A tryptophan on a strand marked one side of the binding site on the target, a bacterial DUF7710 domain-containing protein. From there the site ran across acidic loop residues to a helix and the loop beyond it.

Target sequence: MNQTDAVWVFHGADARFASAVFRERSQAIAWIERHALSGVLTVYPLDISVYDWALANGHFKPKSQAQSEARFIGAFSSAAQAHLHFENGRAE

Starting antibody Fv: VH: QVQLVQSGAEVKKPGSSVKVSCKASGGDAIYLAISWVRQAPGQGLEYLGYIIIHTGSTRYNQKFKGRVTITADKSTSTAYMELSSLRSEDTAVYYCARLPIDPLSESDDDYWGQGTMVTVSS VL: DVVMTQSPLSLPVTLGQPASISCRSSQSLDFDDLGSFLYWFQQRPGQSPRRLIYKASNRDSGVPDRFSGSGSGTDFTLKISRVEAEDVGVYYCMQSRSSPPTFGQGTKLEIK

In silico complex, binder last:
């Protein structure tokens, strides 16, 4: 079994929550194609928040105290994460 | 330009603890992920773990979890690595460095501290 | 843990001649099409390590163009097109594909 430090997470176009997590992108794409799904498939590193990841990689720097507080950290997302858009099972 | 400056060499007895400091200065140093790596005399490199100074978030090599504690002082931009229950095989040069921490990390810059020799002997 | 195996462990080279160092991993270092998470470091005598190559083939700023990295999957190579006296030291590969990061055992390059 591969020990993976990152996973692919699918968020459907109309979903409040992510609907699937995959270790292998090819398996995620196969599942999305099989069901003709629409949404976004995004890679997440394990055991690090998107906030911490964005800081460490220079994609984000806090500009105010509010941007270091719980509400902001918990809601943080970054377009710098690799991702694929799907419409009816087709990429882009 | 970021610089990593470590504390001086230490001689320790078996069973004791050592705490090595790594002060990061220049640029946006508090946002760095600072890794700790060691090198026993005449041997290769071994990863211990990292900390993100700004948030205090850590991750350890499981081999050392329970003996290694990595902390930071954001106000002085300093990371610390403490190794407990020292044994003679812990004799090594300890480095702090900026290293890739996962398969999604990109590193724009390569920074290494000067190294801290820790000698464990009776 | 991912095992990183370097060869050769000792590499005597004549000045001006090429050198080649191999690194093999116990599992693939590729992550889909995002690249190969393999790095090369140089440690000159008495100094801290210095990164030469990131993500298999990308040369760091300030690294001479006589250094090049190649490979994918489990097999990687560092090449020095013309060895200079300043190239003496130990070379390490490292992977960051799977936690924890792991290093090869090192290749000592010497001028013969």
């Amino acid at each position: 079994m591969n020990q993976t430090d990152a996973v692919w997470v699918f968020h459907g176009a109309d979903a409040r929550f992510a609907s699937a997590v995959f270790r292998e992108r090819s398996q995620a794409i196969a599942w999305i194609e099989r069901h003709a799904l629409s949404g976004v498939l995004t890679v997440y590193p394990l055991d690090i928040s998107v906030y911490d990841w964005a800081l460490a990689n220079g994609h984000f720097k806090p500009k105010s105290q509010a941007q270091s507080e719980a509400r902001f950290i918990g809601a943080f997302s970054s377009a710098a994460q690799a991702h694929l858009h799907f419409e009816n099972g087709r990429a882009e | 330009q970021v610089q990593l400056v470590q504390s001086g060499a230490e001689v320790k007895k078996p069973g004791s603890s050592v705490k090595v400091s790594c002060k990061a200065s220049g640029g946006d140093a508090i946002y760095l992920a600072i890794s700790w790596v060691r090198q026993a005399p005449g041997q290769g490199l071994e990863y211990l773990g990292y900390i993100i100074i700004h948030t205090g978030s850590t991750r350890y090599n499981q081999k050392f979890k329970g003996r290694v504690t990595i902390t930071a002082d954001k106000s002085t931009s300093t990371a610390y690595m403490e190794l407990s229950s020292l044994r003679s095989e812990d004799t090594a040069v300890y480095y702090c460095a900026r290293l890739p921490i996962d398969p999604l990390s990109e590193s724009d810059d390569d920074y290494w501290g000067q190294g801290t020799m820790v000698t464990v002997s009776s | 843990d991912v095992v990183m195996t370097q060869s050769p462990l000792s590499l005597p080279v004549t000045l001006g001649q090429p050198a080649s160092i191999s690194c093999r991993s116990s599992q693939s270092l590729d992550f889909d099409d995002l690249g190969s998470f393999l790095y090369w470091f140089q440690q000159r005598p008495g100094q801290s390590p210095r990164r030469l190559i990131y993500k298999a083939s990308n040369r760091d700023s300030g690294v001479p163009d006589r250094f090049s990295g190649s490979g994918s999957g489990t097999d990687f190579t560092l090449k020095i097109s013309r060895v200079e006296a300043e190239d003496v030291g130990v070379y390490y590969c490292m992977q960051s594909r799977s936690s924890p990061p792991t290093f090869g055992q090192g290749t000592k390059l010497e001028i013969k």

All structures and effects on binding described here came from structure prediction, and none was measured in a laboratory. Numbering is sequential along each chain, not by an antibody scheme. Binder residues are labelled heavy or light, and all others belong to the target.

## Heavy D102T

Heavy Asp102, in CDR-H3, only grazed Trp53. Changing it to threonine was predicted to boost binding, and this mutant became the current lead. The threonine rested against Pro45 and Ile48, a nonpolar patch that probably suited its methyl group better than a carboxylate.

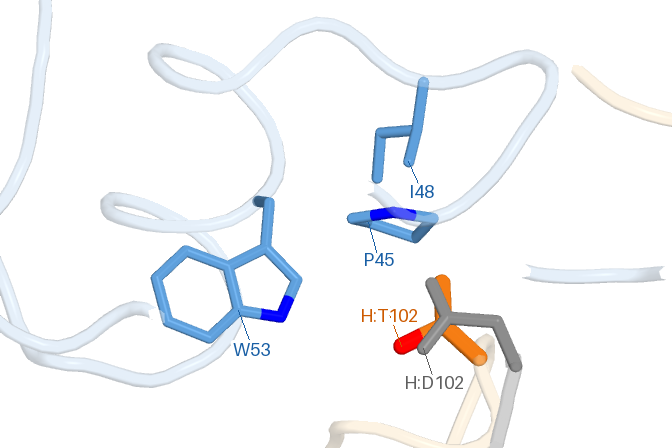
Heavy D102T beside Pro45, Ile48 and Trp53, with the old side chain gray, the new one orange and target residues blue. The close-ups each come from a single predicted structure, whose polar contacts are dashed; the description keeps to bonds found in a majority of the models.

## Heavy Y31L/T55L

Heavy Tyr31 in CDR-H1 lay against Leu55, Lys61 and Pro62, while heavy Thr55 in CDR-H2 touched Tyr51 and hydrogen-bonded to Asp52. The mutant scored far below the current lead and could not be placed reliably on the target. Leucine offers neither a ring nor a hydroxyl, so either loss may have been responsible.

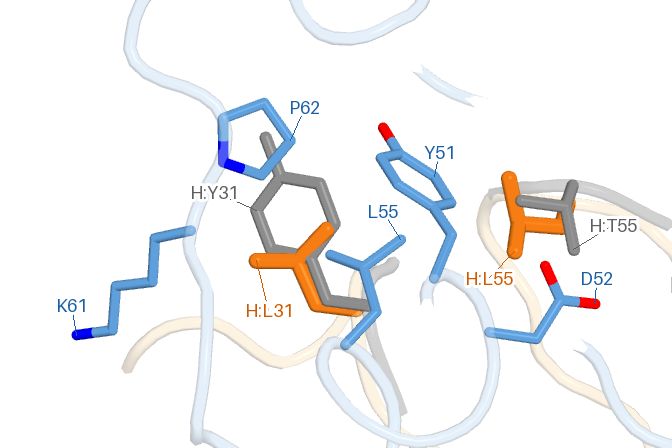
Heavy Y31L/T55L with target Tyr51, Asp52, Leu55, Lys61 and Pro62.

## Heavy Y50R/H54N

In CDR-H2, heavy Tyr50 brushed Asp47 and Ile48, and heavy His54 hydrogen-bonded to Ser68. With both changed, the modelled interface deteriorated sharply. No trustworthy pose remained to show new contacts or to tell which change mattered more.

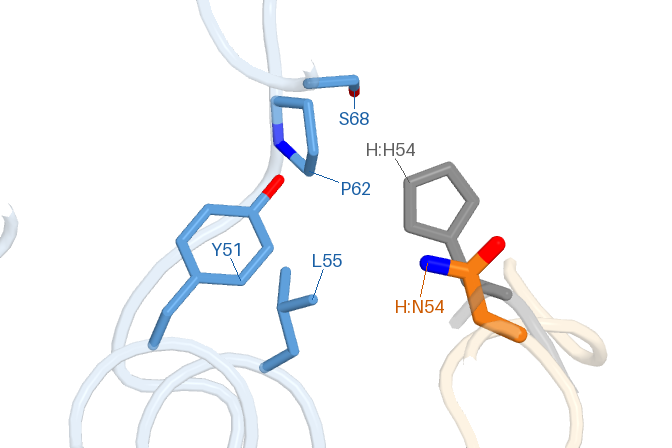
Heavy H54N near Tyr51, Leu55, Pro62 and Ser68.

## Heavy A33V/light D33Q

Heavy Ala33 was just within reach of Ala56, and light Asp33 in CDR-L1 formed a salt bridge with Arg25. The pair of changes was predicted to diminish binding. Valine sat more closely against Ala56, but glutamine hardly met Arg25. The lost charge pair plausibly outweighed the added packing.

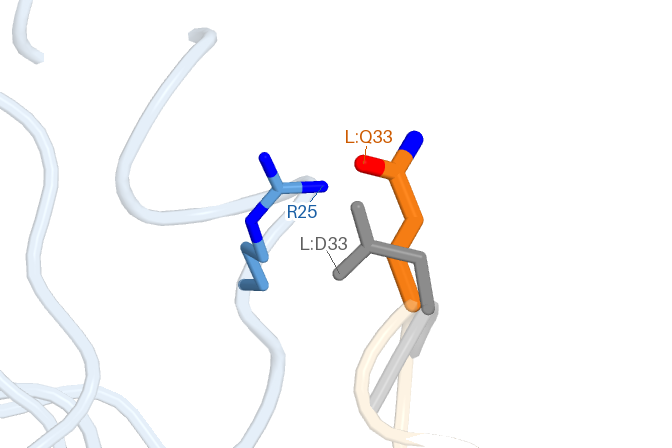
Light D33Q next to Arg25.

## Heavy H54Y/D108L

Heavy His54 had its hydrogen bond to Ser68, whereas heavy Asp108 in CDR-H3 had no lasting target contact. The modelled interface improved, and both changes were carried forward. Tyrosine kept the hydrogen bond and laid its larger ring against Pro62 and Ser68, while leucine reached Asn57. The extra packing at either position could account for the gain.

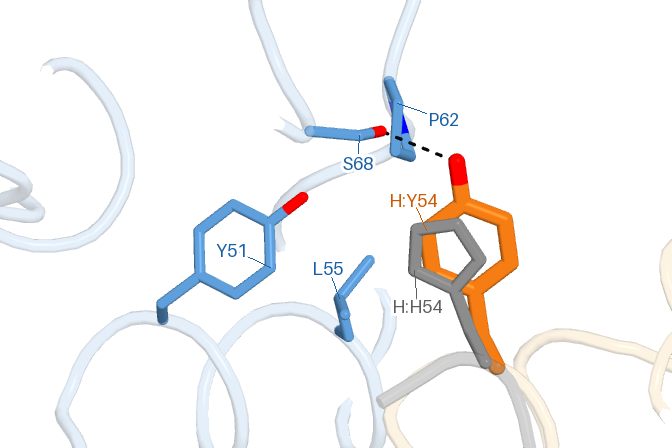
Heavy H54Y near Tyr51, Leu55, Pro62 and Ser68.

## Heavy D28W/P103H

Heavy Asp28 formed a salt bridge with Lys61, and heavy Pro103 leaned on Asp5. This mutant scored below the current lead. Tryptophan still touched Lys61 but offered no opposite charge, and histidine met both Asp5 and Ala6. The cost may have come from the missing salt bridge or from removing proline's restraint on CDR-H3.

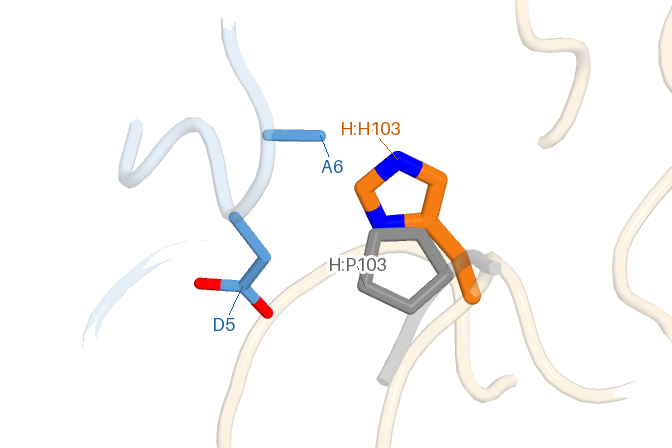
Heavy P103H beside Asp5 and Ala6.

## Light S36T/F37N

Neither light Ser36 nor light Phe37, both in CDR-L1, consistently touched the target. Changing them together was predicted to boost binding, making this mutant the current lead. The new side chains also stayed clear of the target, although light Leu34 gained contact with Trp8. The loop may have settled differently, but direct contacts did not explain the result.

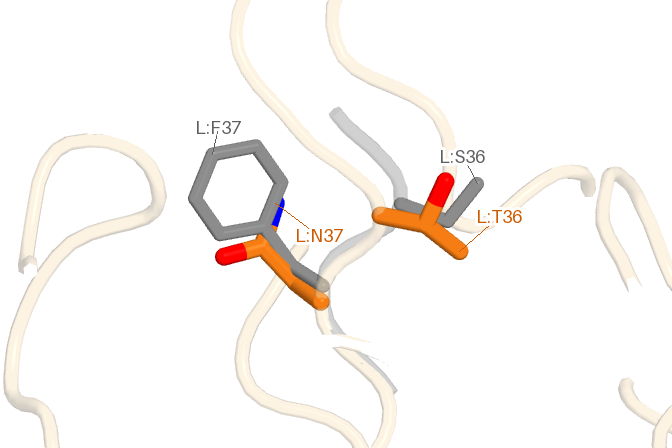
Light S36T/F37N, with no target residue close enough to draw.

## Heavy Y31N/S105Q

Heavy Tyr31 covered Leu55, Lys61 and Pro62, and heavy Ser105 skimmed Asn57. Here the modelled interface deteriorated. Asparagine made only glancing contacts, while glutamine hydrogen-bonded to Asn57 and heavy Leu108 lost its hold on that residue. Both mutants lacking heavy Tyr31 fared poorly, suggesting a need for its broad ring, though neither changed it alone.

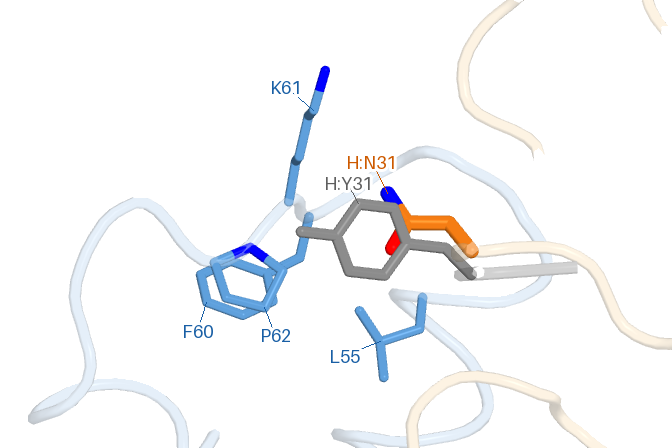
Heavy Y31N with Leu55, Phe60, Lys61 and Pro62.

## Light S98R

Light Ser98 in CDR-L3 touched Gln3 and hydrogen-bonded to its backbone. The arginine mutant scored about level with the current lead and was not kept. Arginine merely brushed Gln3 and Asp5, light Asp32 lost its hydrogen bond to Trp8, and heavy Leu104 left Ala6. The contacts did not explain why these losses cost so little.

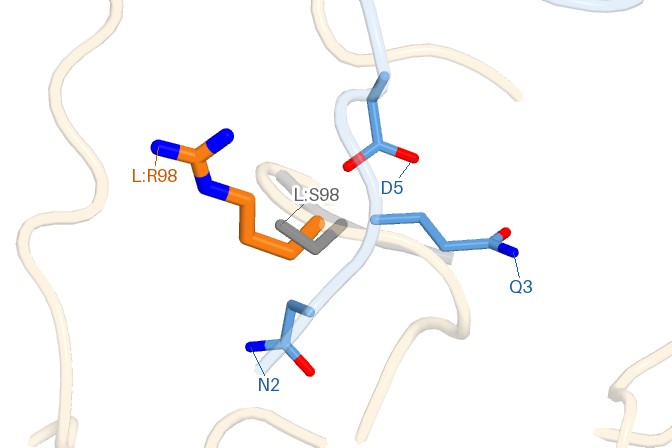
Light S98R near Asn2, Gln3 and Asp5.

## Light S98Q

The same serine, with its bond to the Gln3 backbone, was next changed to glutamine. Predicted binding was essentially unchanged, so serine stayed. Glutamine reproduced both the bond and the packing. Since arginine had done about as well without the bond, this position probably contributed little.

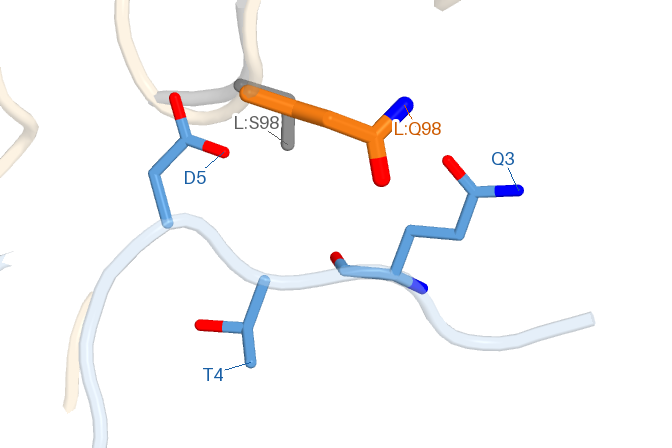
Light S98Q near Gln3, Thr4 and Asp5.

## Heavy I101S/light D32Q

Heavy Ile101 lightly touched Ile48 and Ala56, while light Asp32 hydrogen-bonded to Trp8 and formed a salt bridge with Arg25. Together the changes were predicted to diminish binding. Glutamine held on to Trp8 but gave up Arg25, serine only grazed Asp5, and heavy Thr102 parted from Ile48. Either the lost charge or thinner nonpolar cover around Ile48 could have been the cause.

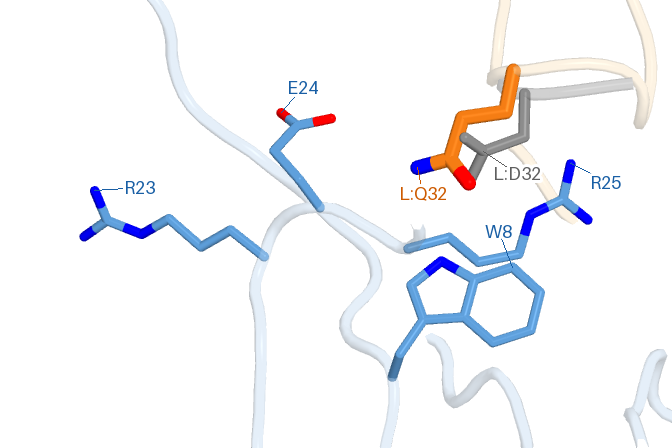
Light D32Q among Trp8, Arg23, Glu24 and Arg25.

## Light P101Y

Light Pro101 in CDR-L3 made no persistent contact with the target. With tyrosine there, the mutant scored above the current lead and replaced it. The ring itself scarcely reached Asp5, but light Gln27 gained contact with Asn2 and a hydrogen bond to the Gln3 backbone, and light Arg97 bonded to Thr4. The benefit was probably indirect, through better seating of the target's N-terminus.

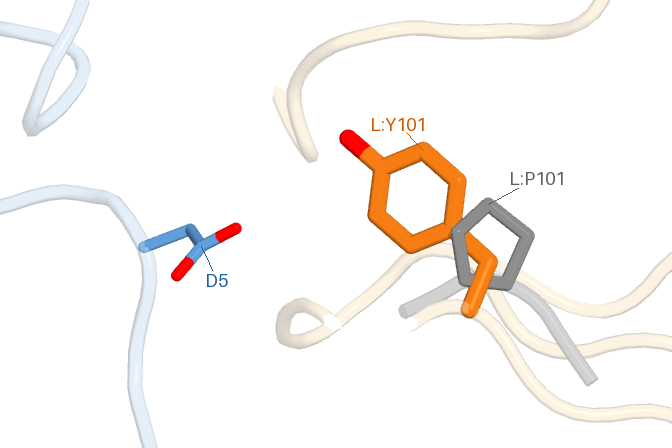
Light P101Y next to Asp5.

## Heavy E106R

Heavy Glu106 in CDR-H3 sat at the fringe of Asn57 and His59. Reversing its charge left the modelled interface about as good as before, and glutamate was retained. Arginine bonded to the Asn57 backbone and lay against His59, gains perhaps offset by the cost of ordering a long, flexible side chain.

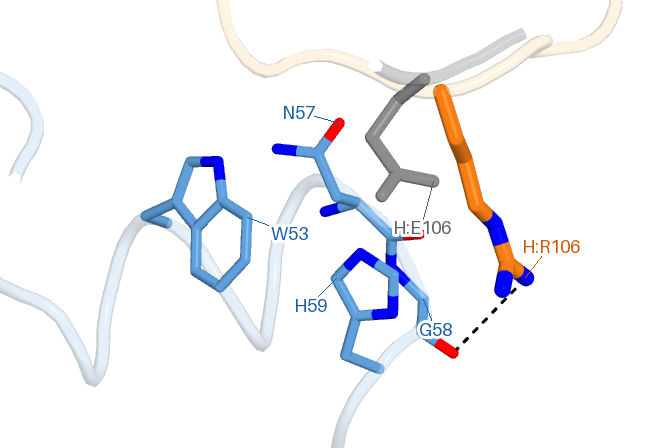
Heavy E106R with Trp53, Asn57, Gly58 and His59.

## Heavy Y54G

Heavy Tyr54 rested on Leu55, Pro62 and Ser68 and hydrogen-bonded to the last of these. The modelled interface deteriorated when glycine took its place. No stable contact survived at that position, and neighbouring heavy Thr55 lost Tyr51. This single change supported the inference that the tyrosine ring filled useful space between the target's helices.

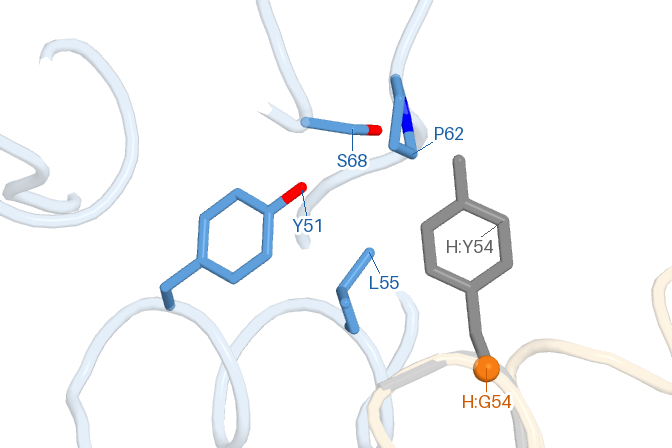
Heavy Y54G near Tyr51, Leu55, Pro62 and Ser68.

## Light L34W

Light Leu34 in CDR-L1 nestled against Trp8 and Ala82. The tryptophan mutant scored below the current lead. It kept both contacts and added Val43, so the contacts alone did not account for the drop. The indole may have been too bulky to fit comfortably.

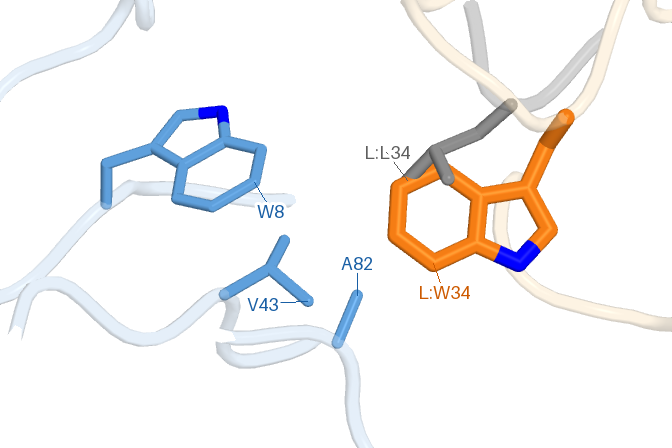
Light L34W beside Trp8, Val43 and Ala82.

## The overall best design

The best design combined heavy H54Y/D102T/D108L with light S36T/F37N/P101Y. It scored far above the starting Fv, and its interface was predicted with confidence.

Final sequence: VH: QVQLVQSGAEVKKPGSSVKVSCKASGGDAIYLAISWVRQAPGQGLEYLGYIIIYTGSTRYNQKFKGRVTITADKSTSTAYMELSSLRSEDTAVYYCARLPITPLSESLDDYWGQGTMVTVSS VL: DVVMTQSPLSLPVTLGQPASISCRSSQSLDFDDLGTNLYWFQQRPGQSPRRLIYKASNRDSGVPDRFSGSGSGTDFTLKISRVEAEDVGVYYCMQSRSSPYTFGQGTKLEIK

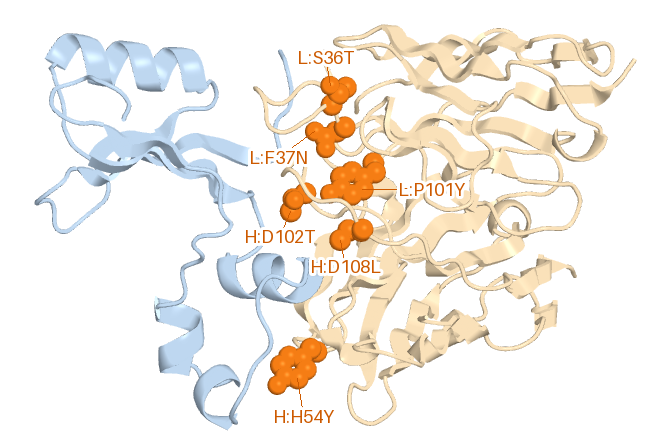
The whole final complex, with the target pale blue, the binder pale orange and side chains that differ from the start as orange spheres.

## What this target wanted from a binder

On the heavy chain, the predictions favored tyrosines at positions 31 and 54 against Leu55 and Pro62, with the latter also bonding to Ser68. The nonpolar patch of Pro45, Ile48 and Trp53 suited uncharged side chains, supplied by heavy Ile101, Thr102 and Leu104. Around these, the best model paired heavy Asp28 with Lys61, the hydroxyls of heavy Thr55 and Ser57 with Asp52, and heavy Arg59 with Asp5 and Asp47, although heavy positions 57 and 59 were never varied.

On the light chain, they favored aspartates at 32 and 33 facing Arg25, a medium-sized nonpolar residue at 34 beside Trp8, and tyrosine at 101. The pair of light Thr36 and Asn37 also helped, apparently indirectly. Light position 98 and heavy position 106 tolerated the polar replacements tried.

The predictions argued against an acid at heavy 102, glycine at heavy 54 and tryptophan at light 34. Mutants that removed the ring of heavy Tyr31 or a salt bridge to Arg25 or Lys61 also scored lower, though each carried a second change. Added contacts alone were no guarantee of better predicted binding.